# A nanobody against a bacterial plasmid stabilization protein

The target was a bacterial plasmid stabilization protein, possibly a single domain of it. The site combined an exposed loop with neighbouring helix and strand residues.

Target sequence: MRLVITEKAEKDLAGLDRRTSQRIRDAFDVMITNVNMVDLKKLKGTRDRWRLRVGDYRVLLQIVGDEATVYALRVKHRKEAYK

Starting nanobody: QVQLVESGGGLVQAGGSLRLSCVVSGSISGLLNMGWYRQAPGKQRELVAAINAYGSTYYVDSVKGRFTISKDNAKKTVYLQMNSLKPEDTADYFCNLTILSDGLENVWGQGTQVTVSS

Structure prediction before any mutation:
């Protein structure tokens, strides 16, 4: 898969400490190699939205199968993520 | 409707080589990644090698430098070239596809046995 980090997700990551931001970016690298190696959940009631769990953080994703592309849309702490 | 058929397993002496093939039949939409797993008797199935649509590969440490995953899109086939085989490589080898549908779907083949004699 190909990864695209949106401007909003880049800003979210920039707001985190360096260790946390790097842990999330490392999880992205694992995900694009094999999605079975990361904690993914499809968001119910959506066409193509997914959630990646990395420790206490949740990454909102859009996965486009026809393009083999994943978009990282937002990065939020689990206490800030609305279900 | 996606089916996977593995072949190329067999008995080989230590130090030998085998090439596993996985032929994919049916329509594939939403393919995210492909891989090879193995399961030895009494052990859990483990990932051996993976390849994504953009050619990035992963190998478990025990096979790095000895095994190579590749694909041929025209033949709808995934390969595992296994060189310098060791008795600990003895296992049932399974091809896997991960497909994006309504969720993540993992499709498995029936397996092909690899036995490495010392």
């Amino acid at each position: 898969m190909r990864l695209v980090i949106t401007e909003k997700a880049e800003k979210d990551l920039a707001g985190l400490d360096r260790r946390t931001s790097q842990r999330i970016r490392d999880a992205f690298d694992v995900m694009i190699t094999n999605v079975n190696m990361v904690d993914l959940k499809k968001l119910k009631g959506t066409r193509d939205r997914w959630r990646l769990r990395v420790g206490d953080y949740r990454v909102l994703l859009q996965i486009v199968g026809d393009e083999a592309t994943v978009y990282a849309l937002r990065v939020k702490h689990r206490k800030e993520a609305y279900k | 409707q996606v089916q996977l058929v593995e072949s190329g397993g067999g008995l080989v002496q230590a130090g030998g080589s085998l090439r596993l093939s996985c032929v994919v039949s049916g329509s594939i939409s939403g393919l995210l990644n492909m891989g090879w797993y193995r399961q030895a008797p009494g052990k859990q199935r483990e990932l051996v090698a993976a390849i994504n649509a953009y050619g990035s590969t992963y190998y478990v440490d025990s096979v790095k430098g000895r095994f190579t995953i590749s694909k041929d899109n025209a033949k709808k086939t995934v390969y595992l070239q296994m060189n310098s085989l060791k008795p600990e490589d003895t296992a049932d080898y399974f091809c896997n596809l991960t497909i994006l549908s309504d969720g993540l779907e993992n499709v498995w083949g029936q397996g092909t046995q690899v036995t490495v004699s010392s």

Numbering runs sequentially along each chain, not by an antibody scheme. Every structure and binding verdict here was computed, not measured. Each mutant was built on and compared with the template, meaning the best design so far, and all swaps were in the nanobody.

## The target loop around Asn34 and Asn36

With p.Asn106Leu in place, predicted binding fell. Asn106 in CDR3 had hydrogen-bonded to target Asn36, which leucine's side chain cannot do. The mutant had no reliable pose, and the position probably suited a compact polar residue.

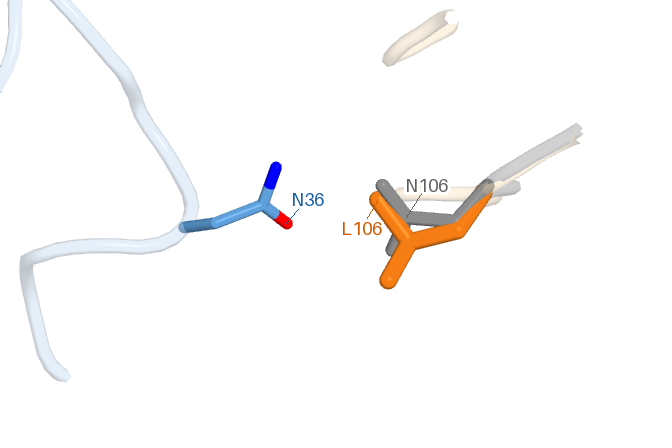
p.Asn106Leu overlaid on the template's pose near Asn36, with the old side chain gray, the new one orange and target residues blue. Throughout, dashed lines are the polar contacts of just the one model drawn; the text goes by what most predictions agree on, which may be fewer bonds.

The p.Tyr58Met variant was predicted to bind more strongly and became the template. In CDR2, Tyr58 had rested against target Met37, whereas methionine lay against target Thr33 and Asn34. A flexible chain may have followed this surface better than a rigid ring.

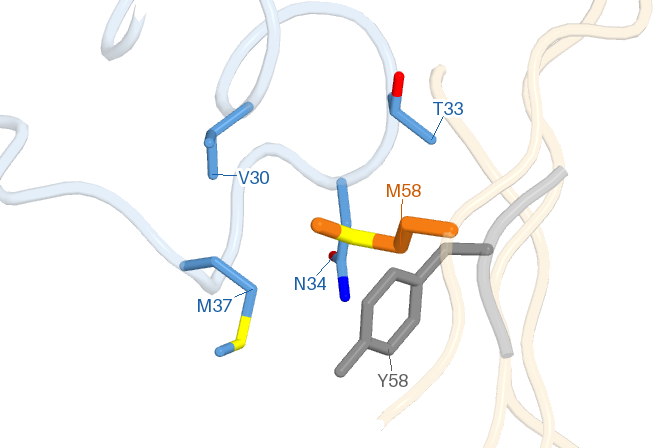
p.Tyr58Met with target Val30, Thr33, Asn34 and Met37.

Modelling made p.Asn52Met a likely major setback. This CDR2 asparagine had hydrogen-bonded to the backbone of target Met1 and Ile32 and leaned on Thr33. No convincing pose emerged with methionine, plausibly because exposed backbone needed a polar partner.

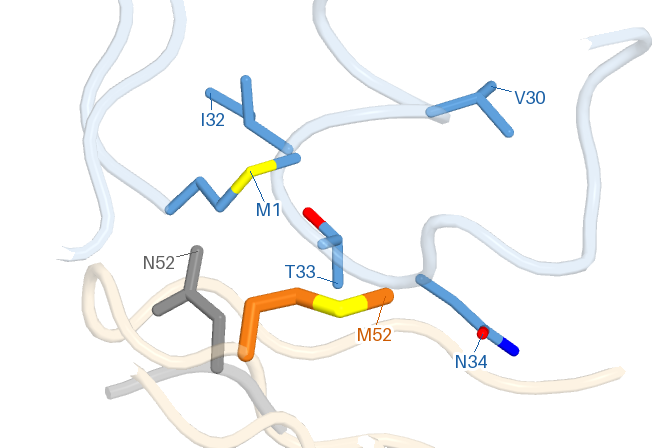
p.Asn52Met overlaid on the template's pose near target Met1, Val30, Ile32, Thr33 and Asn34.

Here's what p.Ala50Ser did: it raised predicted affinity, and it was kept. Serine retained this CDR2 alanine's packing against target Asn34 and added a hydrogen bond to it. That gain, for little extra bulk, apparently outweighed losing the bond from binder Asn52 to target Met1.

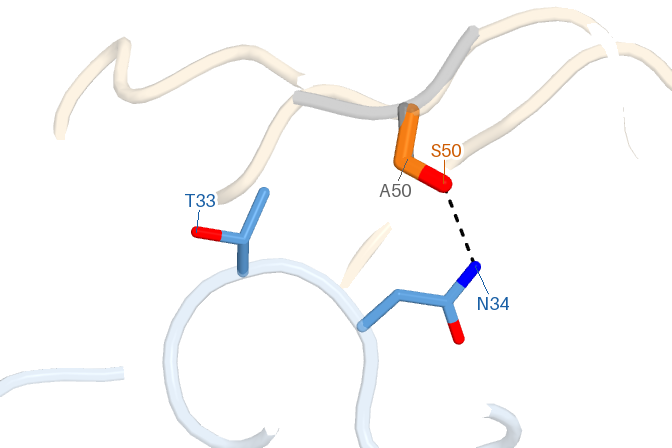
p.Ala50Ser beside target Thr33 and Asn34.

## The target's N-terminus and the CDR3 side

The modelled interaction of the p.Tyr54Leu variant lost strength against the template. Leucine still met target Met1 and Arg2 from CDR2, but lacked tyrosine's hydrogen bond to the backbone of target Glu67. The hydroxyl and the ring's reach probably both helped.

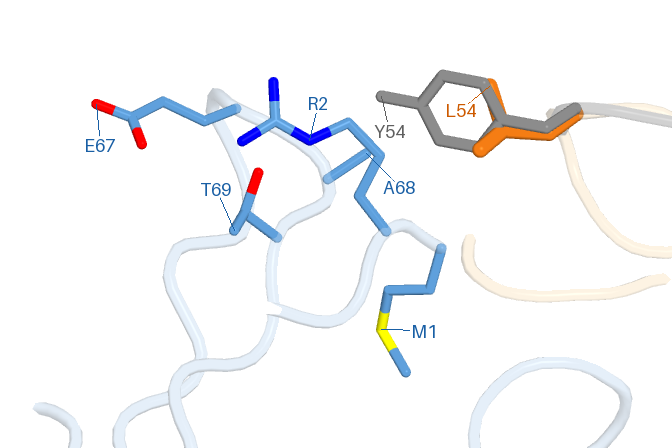
p.Tyr54Leu among target Met1, Arg2, Glu67, Ala68 and Thr69.

Next came p.Asn96Pro, predicted to be far looser than the template. Asn96, at the base of CDR3, had only grazed target Asn36, yet the mutant could not be placed reliably. Proline restricts the backbone and lacks an amide hydrogen, so it may have distorted the loop's footing.

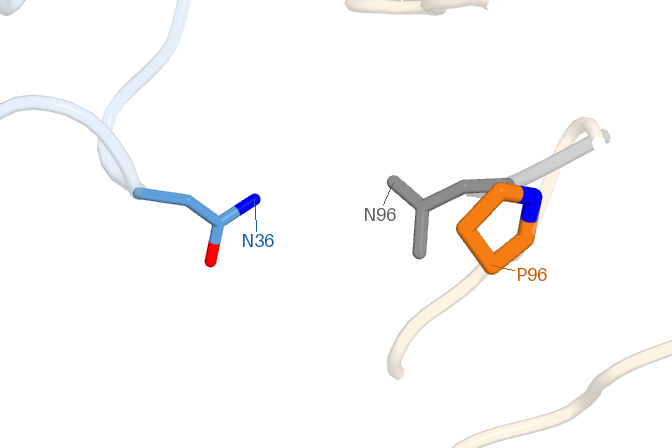
p.Asn96Pro overlaid on the template's pose near target Asn36.

With p.Ala53Val and p.Gly103Gln in place, predicted binding rose, and both were carried forward. In CDR2, valine brushed target Ala68 where alanine had made no consistent contact. In CDR3, glutamine only skimmed target Trp50, as glycine had. Binder Leu32 also gained packing on Ala68, suggesting a subtle resettling, but neither swap could be credited alone.

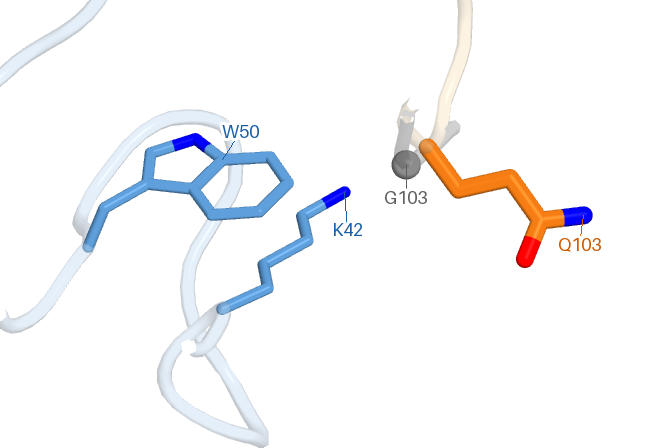
p.Gly103Gln near target Lys42 and Trp50.

## The hydrophobic surface around Val35 and Trp50

The p.Leu104Ile variant was predicted to bind about as strongly, so the template stayed. Isoleucine kept this CDR3 position's contacts with target Val35 and Trp50 and reached Leu40. Elsewhere, gains such as a salt bridge from binder Asp102 to target Lys42 seemingly offset packing lost by binder Leu32 and Thr98.

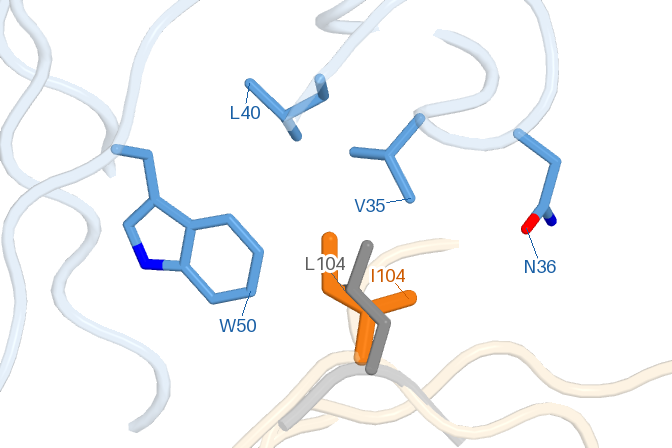
p.Leu104Ile with target Val35, Asn36, Leu40 and Trp50.

In the predictions, p.Leu100Trp was a severe setback. Tryptophan in CDR3 touched target Trp50, Ile63 and Gly65 just as leucine had. However, binder Leu32 came off target Val35, and binder Tyr54 came off target Ala68. The large ring may have propped the surfaces apart.

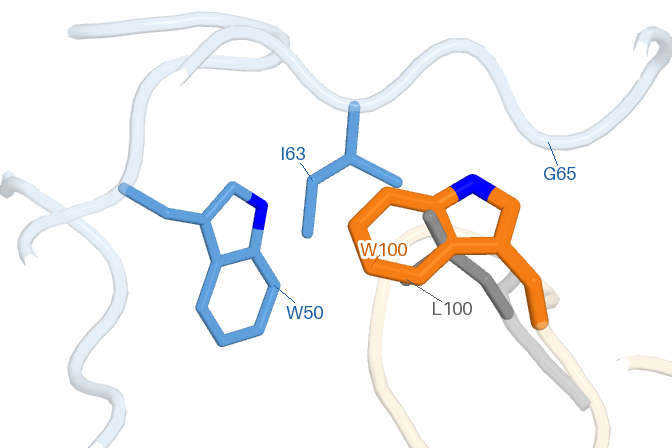
p.Leu100Trp against target Trp50, Ile63 and Gly65.

As for p.Leu32Asp, it sharply lowered predicted affinity. Leu32 in CDR1 had nestled against target Met1, Val35 and Ala68, and the mutant had no dependable pose. Those nonpolar neighbours would offer little compensation for stripping water from a polar side chain, especially a charged one.

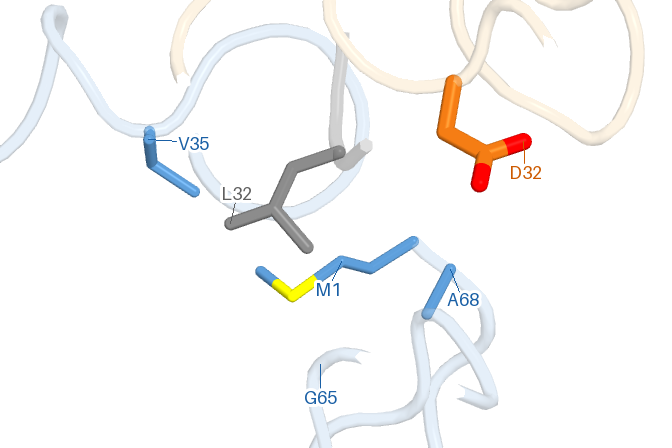
p.Leu32Asp overlaid on the template's pose near target Met1, Val35, Gly65 and Ala68.

## CDR2 and the flanking loops

The computed interaction of the p.Ile51Tyr variant was weaker than the template's. Both side chains made only marginal contact with target Thr33, so the contacts did not explain the loss. Tyrosine may have disturbed the nanobody's own packing beneath CDR2.

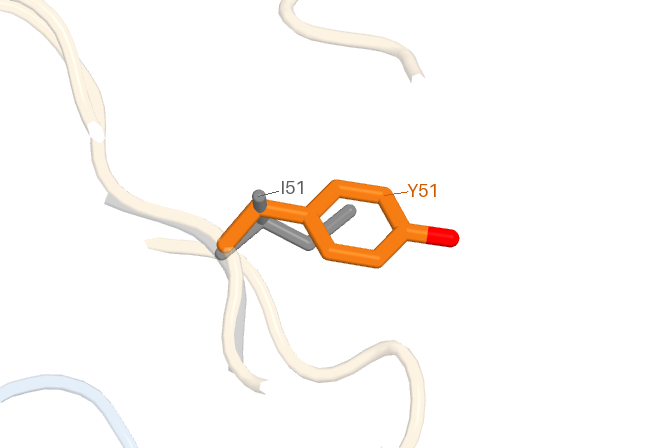
p.Ile51Tyr, with no target residue close enough to draw.

The pairing of p.Leu100Phe and p.Leu104Ile was predicted to be looser than the template. Both positions kept their partners, but binder Tyr54 lost target Ala68 and binder Thr98 lost target Val35. Since Ile104 alone had been neutral, phenylalanine was the likelier cause, echoing the trouble with tryptophan.

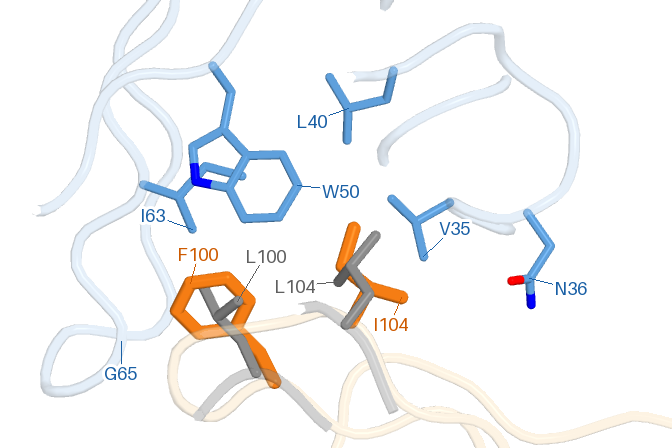
p.Leu100Phe and p.Leu104Ile with target Val35, Asn36, Leu40, Trp50, Ile63 and Gly65.

With p.Leu100Ile and p.Asn106Tyr in place, predicted binding fell steeply. Isoleucine held target Trp50 and Ile63 but lost Gly65. Tyrosine kept the hydrogen bond to target Asn36 and packed against it, and binder Tyr37 bonded to Asn36 too. These contacts did not account for so large a drop, and this mutant alone could not separate the swaps.

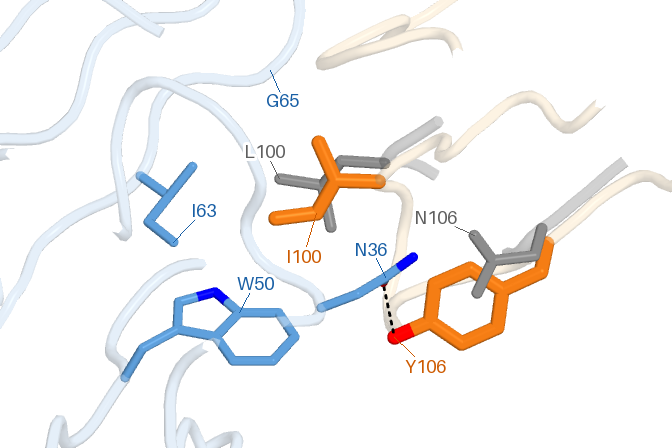
p.Leu100Ile and p.Asn106Tyr with target Asn36, Trp50, Ile63 and Gly65.

The variant carrying p.Leu32Ser and p.Leu100Met was predicted to bind far less strongly. It replaced the leucines covering the target's Met1 and Trp50 patches, and no trustworthy pose resulted. Given the aspartate outcome, losing the nonpolar side chain at 32 was a plausible cause, though methionine's share remained unknown.

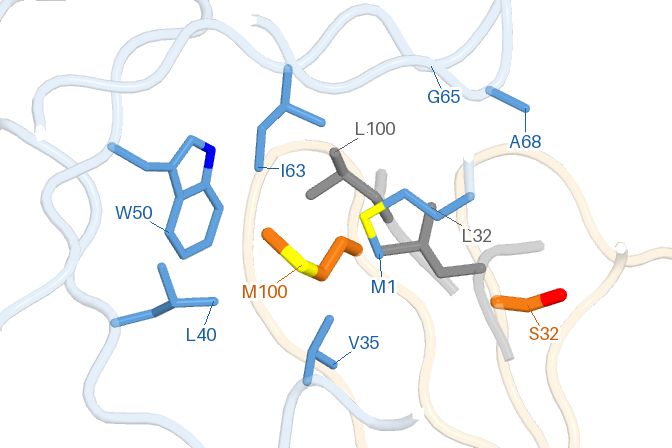
p.Leu32Ser and p.Leu100Met with target Met1, Val35, Leu40, Trp50, Ile63, Gly65 and Ala68.

On its own, p.Leu100Ile was a predicted wash, and the template kept leucine. Isoleucine again met target Trp50 and Ile63 without Gly65, so that contact looked dispensable. This pointed to Tyr106, alone or in combination, as the earlier problem. Preserving the bond to target Asn36 with a bulky residue was apparently not enough.

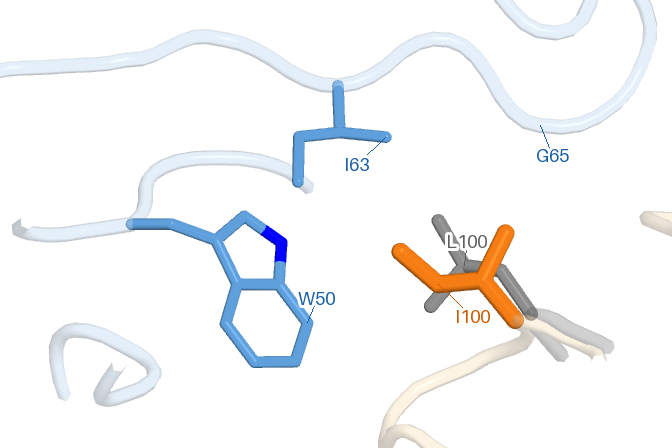
p.Leu100Ile against target Trp50, Ile63 and Gly65.

Together, p.Met58Tyr and p.Leu104Pro greatly lowered predicted affinity. Met58 had lain on target Thr33 and Leu104 on target Val35 and Trp50, but the mutant had no credible pose. The first swap undid an earlier gain, although the starting design had docked with tyrosine there. Proline may have added to the damage by bending CDR3 and shortening its hydrophobic reach.

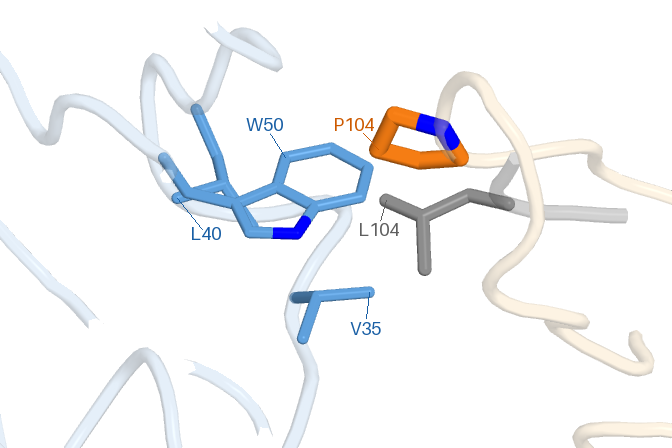
p.Leu104Pro near target Val35, Leu40 and Trp50.

## The assembled interface

The best design carried p.Ala50Ser, p.Ala53Val, p.Tyr58Met and p.Gly103Gln. It was predicted to bind far better than the starting nanobody, with a confidently modelled interface.

Final nanobody: QVQLVESGGGLVQAGGSLRLSCVVSGSISGLLNMGWYRQAPGKQRELVASINVYGSTMYVDSVKGRFTISKDNAKKTVYLQMNSLKPEDTADYFCNLTILSDQLENVWGQGTQVTVSS

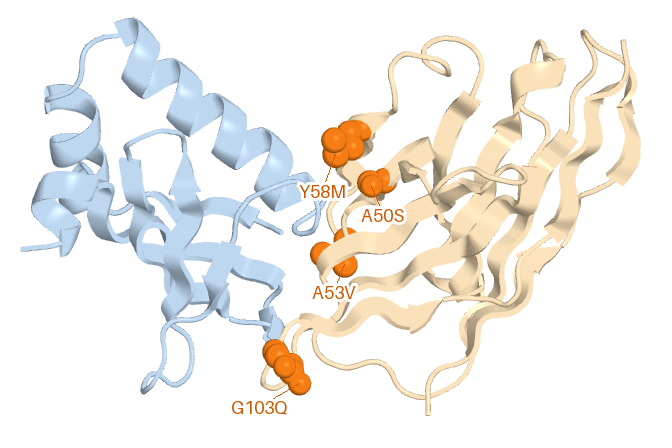
The final complex, with the target pale blue, the binder pale orange and side chains that differ from the start as orange spheres.

The predictions favored medium-sized aliphatic side chains on the target's nonpolar patches. That meant binder Leu32 against Met1, Val35 and Ala68, leucine or isoleucine at 100 against Trp50 and Ile63, and either residue at 104 against Val35 and Trp50. Met58 suited target Thr33, while Val53 and Gln103 were supported only as a pair.

For the target's polar groups, they favored compact hydrogen-bonding partners: binder Ser50 for Asn34, Asn52 for the Ile32 backbone and Asn106 for Asn36. Binder Tyr54 supplied the longer reach to the Glu67 backbone. Binder Asn33, Thr98 and Asp102 also formed hydrogen bonds but were never varied.

The predictions argued against polar residues at binder position 32, aromatics at 100, tyrosine at 51, nonpolar replacements at 52, 54 or 106, and proline at 96. With less certainty, they also disfavored tyrosine at 106 and proline at 104.